User: A loop tyrosine ringed by binder side chains stands out at this site on a dienelactone hydrolase domain-containing protein from Clostridia bacterium.

The target sequence is: MFCPDIIQRERFLYSEKTEAYQHFIKNNGFEYYKEIEDLIAKLKLIYDKVFIVGFSVGATIAWRCCEHPKCDGIVCCYGSRILDYIELQPSCPVLLLFAEQDSFDVEKVSEHLAGKTNIDLHILHASHGFMDHYSDCFNKEQSQISKTCIRQFIKWHS

The starting 65-residue minibinder is: MSSSFAWGVMIVARRDDDDPEEVLEALELYEELRASSSSPAAASGSLDVIAYDLRGRRPLFRRRR

Computed backbone of the complex, before any changes:
């Protein structure tokens, strides 16, 4: 059951999805983490703990917040460009949930992450977007395992 | 419904007296809100950012970029 490129094509016409992603990249979409960090700081004025859960490009945005002193924990679900920011050293707990079938070499990314502190990393038997109920690659079992990991992670670091 | 674009960030905010087990309900609400955001903006690759009070049955806010 291999869906990574097929899922993306089914959500858009293939050319439209490629164009949307290229537009996101061209407009420095991953810099949006700065806005997320501002939200973290504001929420920490009111709340005791703030966790970030990111999906796809949102996972890479979440990863880029991992050095922020106000962030209490981060979950990254099938983030595709984490290797581009491999130099970051998490100062909060990070849960990484990768799909074994994705548009990048997941094993290579996991090897680069293995030496970092604060990392809990899992590779699910699924394809990119497996937690998205409306995706053609939705995997109910692996999604439930991942949600259980997220619940335990947030509970443990709360 | 098979074609919702799934770029998202969920922010979970909690107080010390909240039950962290409620995160599963927050994840389900997030999934529902993403489904409703399969509007043209979401389909064009926009990032949905949704923040939750952990006990909340509704988002604190929703922002789309």

How does it sit?

Model: Its first strand pairs with the target's strand from Asp48 to Phe55, beside that tyrosine, Tyr47. Its helix lies against the target's Lys147 to Lys155. All structures and binding effects here are computed, not measured.

User: Tighter or looser binding after mutating the binder's phenylalanine 5 to tryptophan?

Model: Neither, really, as predicted. This loop position has no stable contact beforehand. Tryptophan reaches the target's Lys17, but binder Glu21 stops packing against target Arg151. The parent sequence stays.

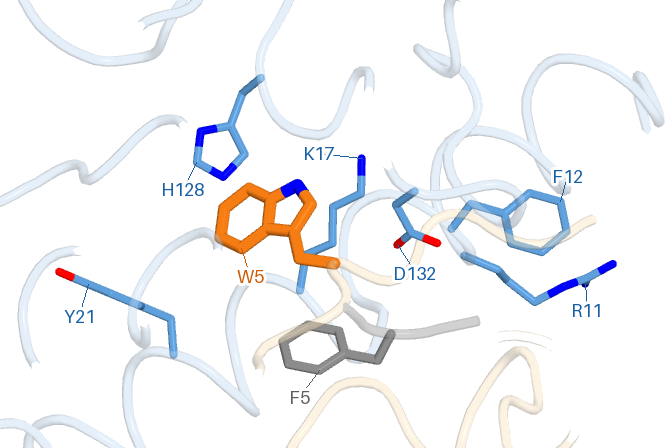
Phenylalanine 5 to tryptophan near target Lys17, with the old side chain gray, the new one orange and target residues blue. Each close-up shows one of several predicted models, with close polar atoms joined by dashes; some don't hold up in repeat predictions, and the text doesn't count them.

User: Is the valine 12 to isoleucine variant a weaker or stronger partner?

Model: Stronger, the prediction suggests, and it becomes the parent sequence. Both residues make the same backbone hydrogen bond to the target's Phe51, so contacts don't explain the gain. Isoleucine may fill space better while still suiting a strand.

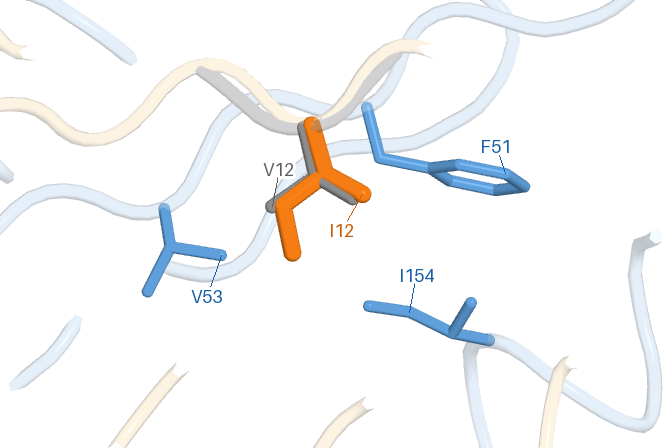
Valine 12 to isoleucine, with target Phe51, Val53 and Ile154.

User: Is combining glycine 8 to serine, arginine 34 to leucine and arginine 65 to valine harmful or helpful?

Model: Helpful to predicted binding, and all three carry forward. Ser8 keeps the backbone bond to target Phe55, Leu34 gives up a salt bridge to target Asp132, and Val65 still rests on target Tyr32. Replacing glycine might steady the strand, but no single mutation can take the credit.

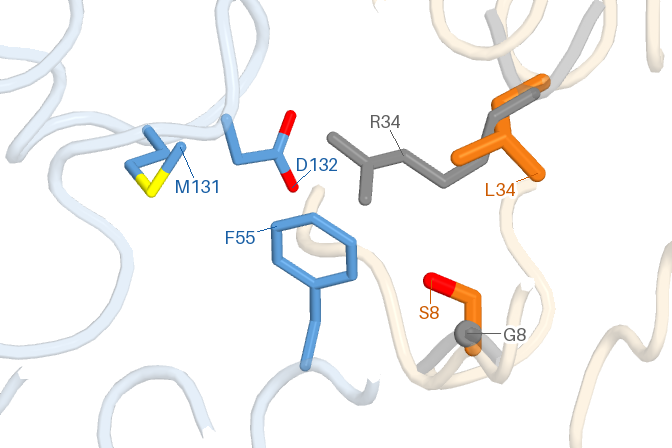
Glycine 8 to serine and arginine 34 to leucine, with target Phe55, Met131 and Asp132.

User: True or false: compared with the parent sequence, serine 44 to proline changes binding very little.

Model: False; modelled binding deteriorates. This loop position goes from grazing the target's His23 to grazing its Ala20, and binder Leu24 loses contact with target Arg151. Proline's rigid backbone may shift the binder.

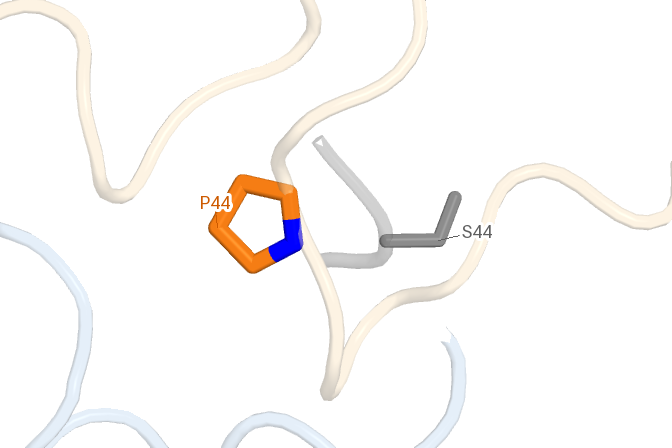
Serine 44 to proline, with the old binder laid onto the new pose.

User: What is the expected affinity change for alanine 13 to tyrosine?

Model: A large predicted decrease. Alanine sits against the target's Tyr47, and tyrosine also reaches its Leu43 and Val50. However, binder Arg14 loses target Phe51, while binder Glu21 and Val23 lose their salt bridge and packing, respectively, with target Arg151. The ring probably wedges the partners apart.

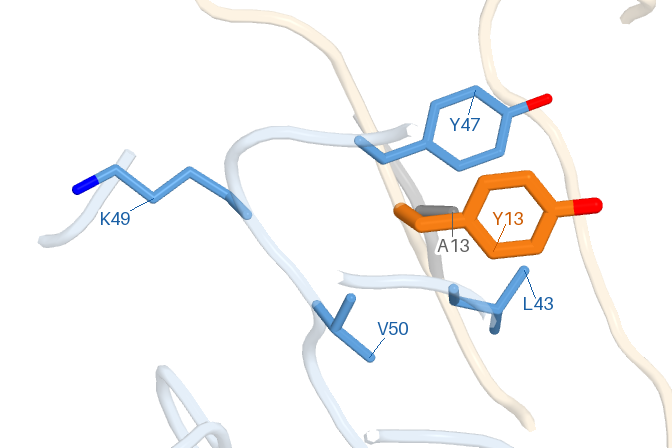
Alanine 13 to tyrosine, with target Leu43, Tyr47 and Val50.

User: Will the target be bound less tightly after leucine 27 to alanine?

Model: Yes, less tightly, by prediction. From the binder's helix, leucine covers the target's Lys147 and Ile150, and alanine holds neither. Despite new contacts elsewhere, losing this hydrophobic cover seems costly, and binder Glu21's salt bridge to target Arg151 goes too.

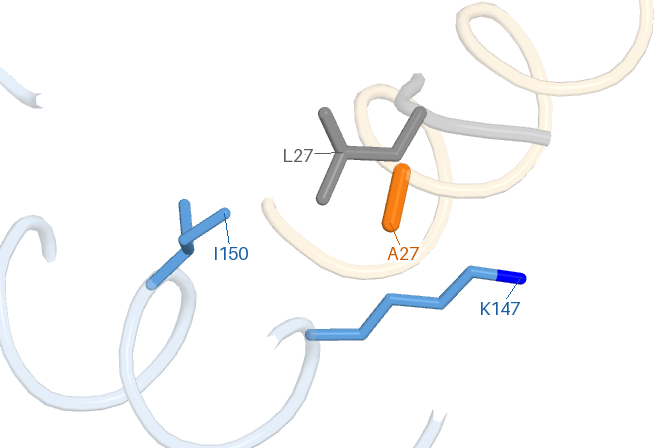
Leucine 27 to alanine, with target Lys147 and Ile150.

User: Tighter or looser after serine 8 to asparagine?

Model: Looser, in the model. Asparagine keeps the backbone bond to target Phe55 and adds packing there, but binder Ile11 and Leu24 lose target Ile52 and Arg151, respectively. The larger polar group may disturb the paired strands.

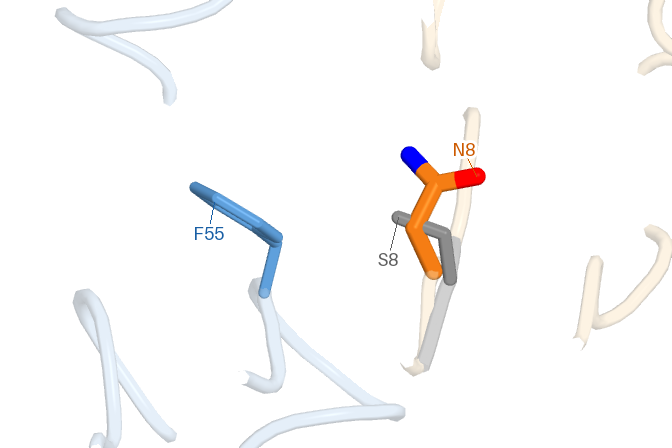
Serine 8 to asparagine beside target Phe55.

User: Does valine 65 to tyrosine make a weaker or stronger partner?

Model: Apparently neither, going by the prediction, so valine stays. At the binder's end, tyrosine keeps the target's Tyr32 and adds its Glu35, while other contacts come and go. The extra reach seems to buy little.

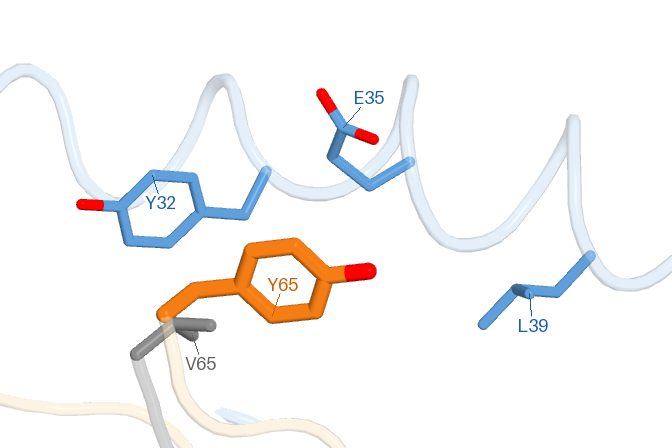
Valine 65 to tyrosine, with target Tyr32, Glu35 and Leu39.

User: Are alanine 6 to serine, tryptophan 7 to phenylalanine and serine 44 to proline together harmful or helpful?

Model: Very harmful to computed binding. Ser6 loses alanine's backbone bond to target Asp132. Phe7 meets the same target residues as tryptophan, Ala20, Tyr21, Phe24 and Val57, with a smaller ring, and Pro44 settles against target His23. Binder Ser8's bond to target Phe55 also breaks, suggesting frayed strand pairing. Proline is unfavorable alone, but the shares of blame here are unknown.

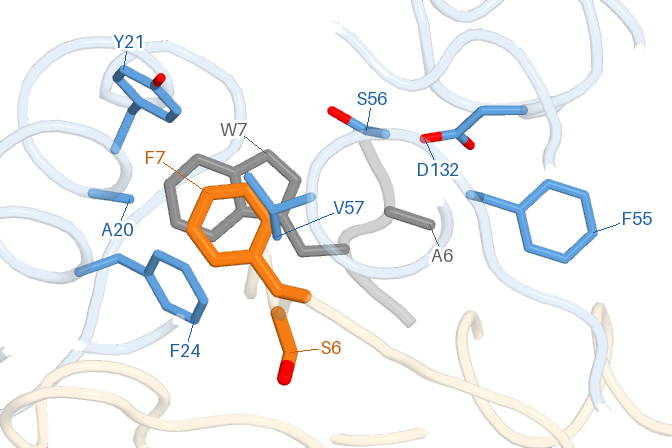
Tryptophan 7 to phenylalanine and alanine 6 to serine, with target Ala20, Tyr21, Phe24, Val57 and Asp132.

User: True or false: valine 65 to alanine changes binding very little.

Model: False; predicted binding weakens. Alanine still touches the target's Tyr32 but presumably covers less of the ring. Since tyrosine is tolerated here, valine's bulk looks sufficient and alanine's too little.

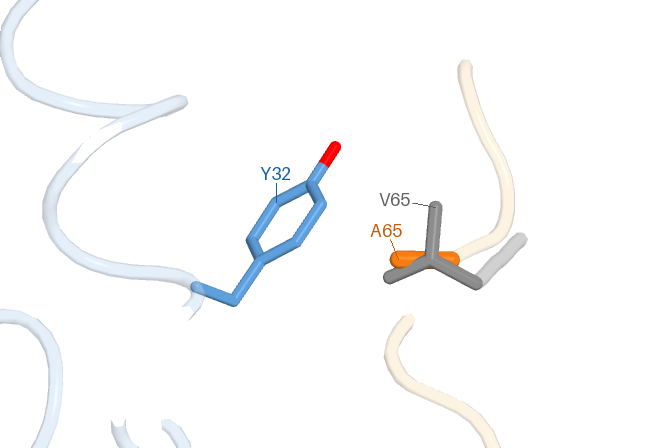
Valine 65 to alanine beside target Tyr32.

User: What affinity change is expected for leucine 27 to tryptophan?

Model: None to speak of in the prediction, so leucine stays. Tryptophan keeps the target's Lys147 and Ile150 and adds its Val53, Phe55 and Met131, while binder Leu24 loses Lys147. This spot seems to need hydrophobic bulk without rewarding more than leucine supplies.

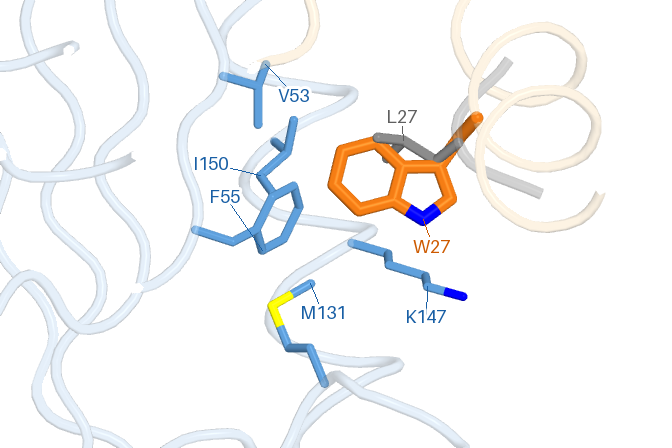
Leucine 27 to tryptophan, with target Val53, Phe55, Met131, Lys147 and Ile150.

User: Will the target be held less tightly after arginine 14 to leucine?

Model: No, more tightly, as modelled, and this design becomes the parent sequence. Leucine keeps the strand's backbone bonds to target Asp48 and Lys49 and its packing on Lys49 and Phe51, though it no longer reaches Ser158. It plausibly suits that ring while removing a positive charge beside the lysine.

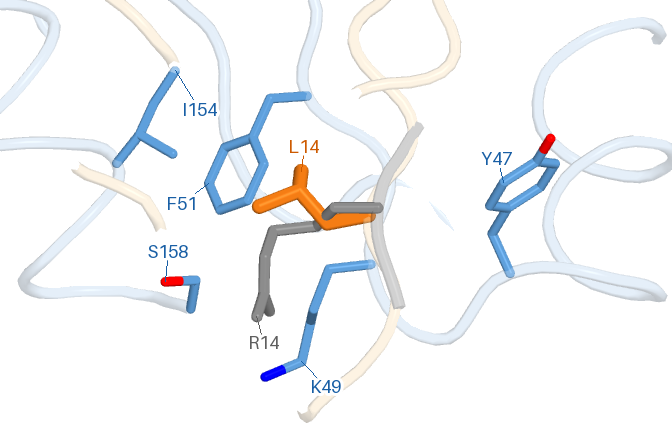
Arginine 14 to leucine, with target Lys49, Phe51 and Ser158.

User: Tighter or looser after serine 2 to lysine, valine 9 to lysine and arginine 63 to leucine?

Model: Far looser by prediction, and no reliable bound arrangement emerges to inspect. In the parent sequence, Ser2 brushes target Asp136, Val9 nestles against target Gly58, and Arg63 hydrogen-bonds to target Tyr32. Burying a charge at position 9 is a plausible culprit, but it isn't tested alone.

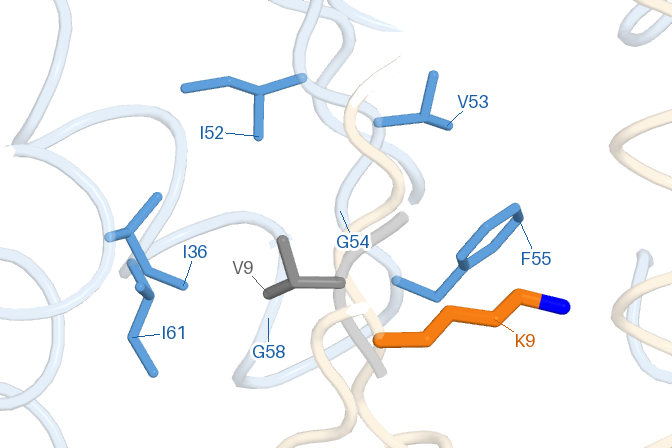
Valine 9 to lysine, laid onto the earlier design's pose, with target Ile52, Gly58 and Ile61.

User: Is a design with leucine 24 to lysine, glycine 45 to aspartate and leucine 60 to phenylalanine weaker or stronger?

Model: Much weaker, the model suggests. Leu24 lies against the target's Lys147 and Arg151, whereas lysine only skims Arg151, perhaps through charge repulsion. Asp45 presses on target Ala20, where glycine only brushes it and Phe24, and position 60 trades target Tyr47 for Leu43. Any of these could contribute.

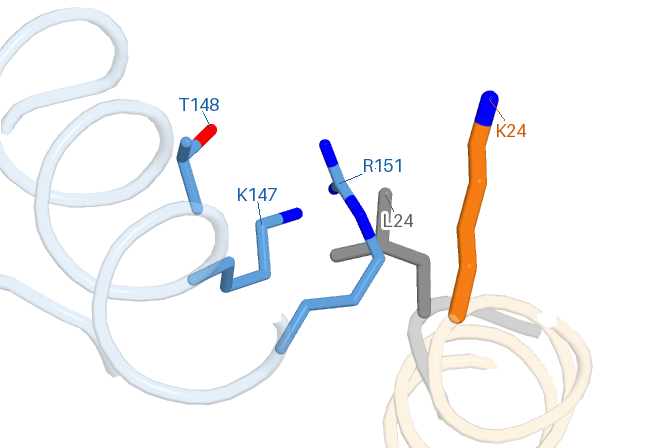
Leucine 24 to lysine, with target Lys147, Thr148 and Arg151.

User: Is combining serine 3 to isoleucine, proline 20 to glutamine and leucine 24 to phenylalanine harmful or helpful?

Model: Strongly harmful to predicted binding. Ile3 loses faint contacts with target Tyr134 and Asp136, Gln20 loses target Ile154, and Phe24 loses target Lys147. Binder Glu21's salt bridge to target Lys155 also goes. The helices may fit less well, though no one mutation is singled out.

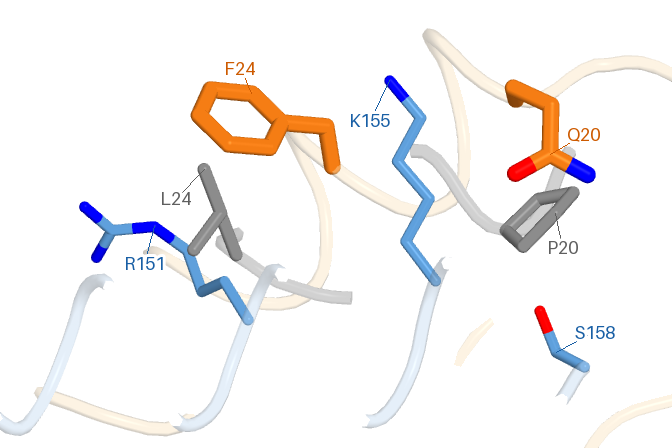
Proline 20 to glutamine and leucine 24 to phenylalanine, with the old binder laid onto the new pose near target Arg151 and Lys155.

User: True or false: glutamate 21 to aspartate changes binding very little.

Model: True, as computed, and glutamate stays. Both acids form salt bridges with the target's Arg151 and Lys155, whose flexible side chains can probably accommodate the shorter one.

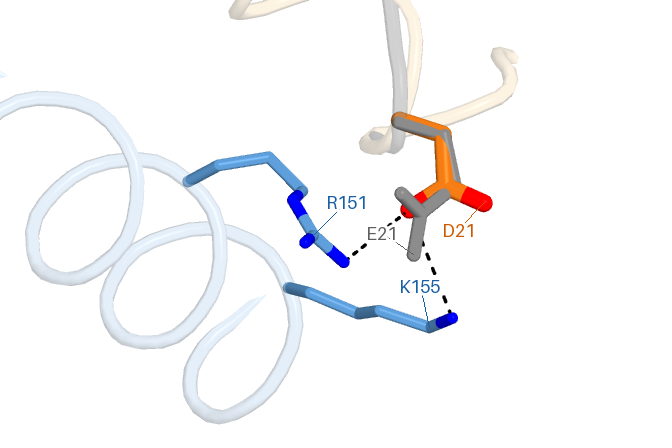
Glutamate 21 to aspartate, with target Arg151 and Lys155.

User: What is the expected affinity change with phenylalanine 5 to tyrosine, leucine 24 to isoleucine and glutamate 31 to proline?

Model: A predicted decrease. In this parent sequence Phe5 rests on target His128 and Asp132, which tyrosine lets go. Ile24 keeps leucine's partners. Pro31 swaps a salt bridge with target Lys147 for contact with target His133, though binder Glu28 takes over the bridge. Proline may distort the helix, but its effect isn't isolated.

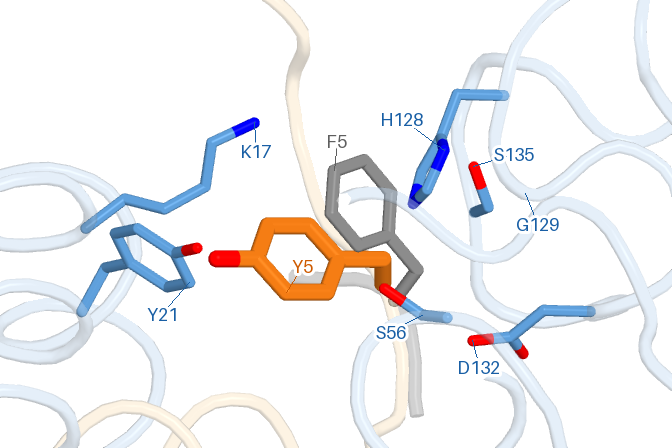
Phenylalanine 5 to tyrosine, with target His128 and Asp132.

User: Will the target be bound less tightly after phenylalanine 5 to glutamine?

Model: No, about equally tightly in the model, so phenylalanine stays. Glutamine only grazes the target's Ser15, His128 and Asp132. Given tryptophan's similar result, this loop side chain seems to matter little.

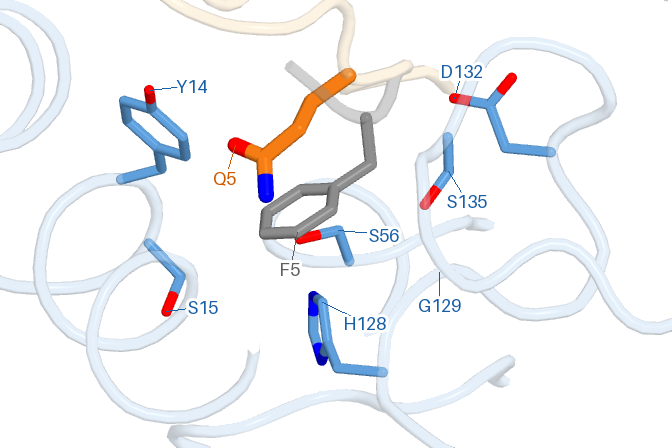
Phenylalanine 5 to glutamine, with target Ser15, His128 and Asp132.

User: Which design is best overall?

Model: The one carrying glycine 8 to serine, valine 12 to isoleucine, arginine 14 to leucine, arginine 34 to leucine and arginine 65 to valine. It is predicted to bind far better than the start, with a confidently modelled interface.

Its sequence is: MSSSFAWSVMIIALRDDDDPEEVLEALELYEELLASSSSPAAASGSLDVIAYDLRGRRPLFRRRV

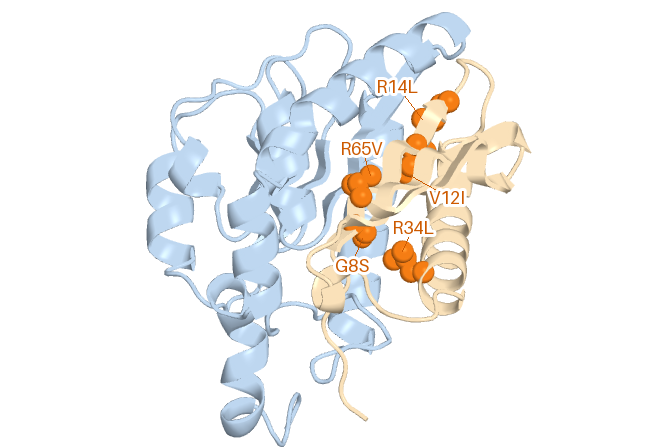
The final complex, with the target pale blue, the binder pale orange and side chains that differ from the start as orange spheres.

User: What does this target want from a binder?

Model: The predictions favor a binder strand, positions 8 to 14, paired with the target's backbone from Asp48 to Phe55. Along it they favor serine over asparagine at 8, isoleucine at 12, a small residue at 13 beside target Tyr47, and leucine at 14. Binder Trp7 and Val9 look worth keeping, though they change only alongside other mutations.

On the binder's helix, the predictions favor leucine-sized or larger hydrophobic bulk at 27. The best design also keeps Pro20, Leu24 and an acid at 21, of either length, facing target Arg151 and Lys155. Position 65 prefers valine or tyrosine against target Tyr32, while position 5 is permissive.

They disfavor a large ring at 13, alanine at 27 or 65, and proline at 44. Less certainly, they warn against lysine at 9 or 24 and proline at 31.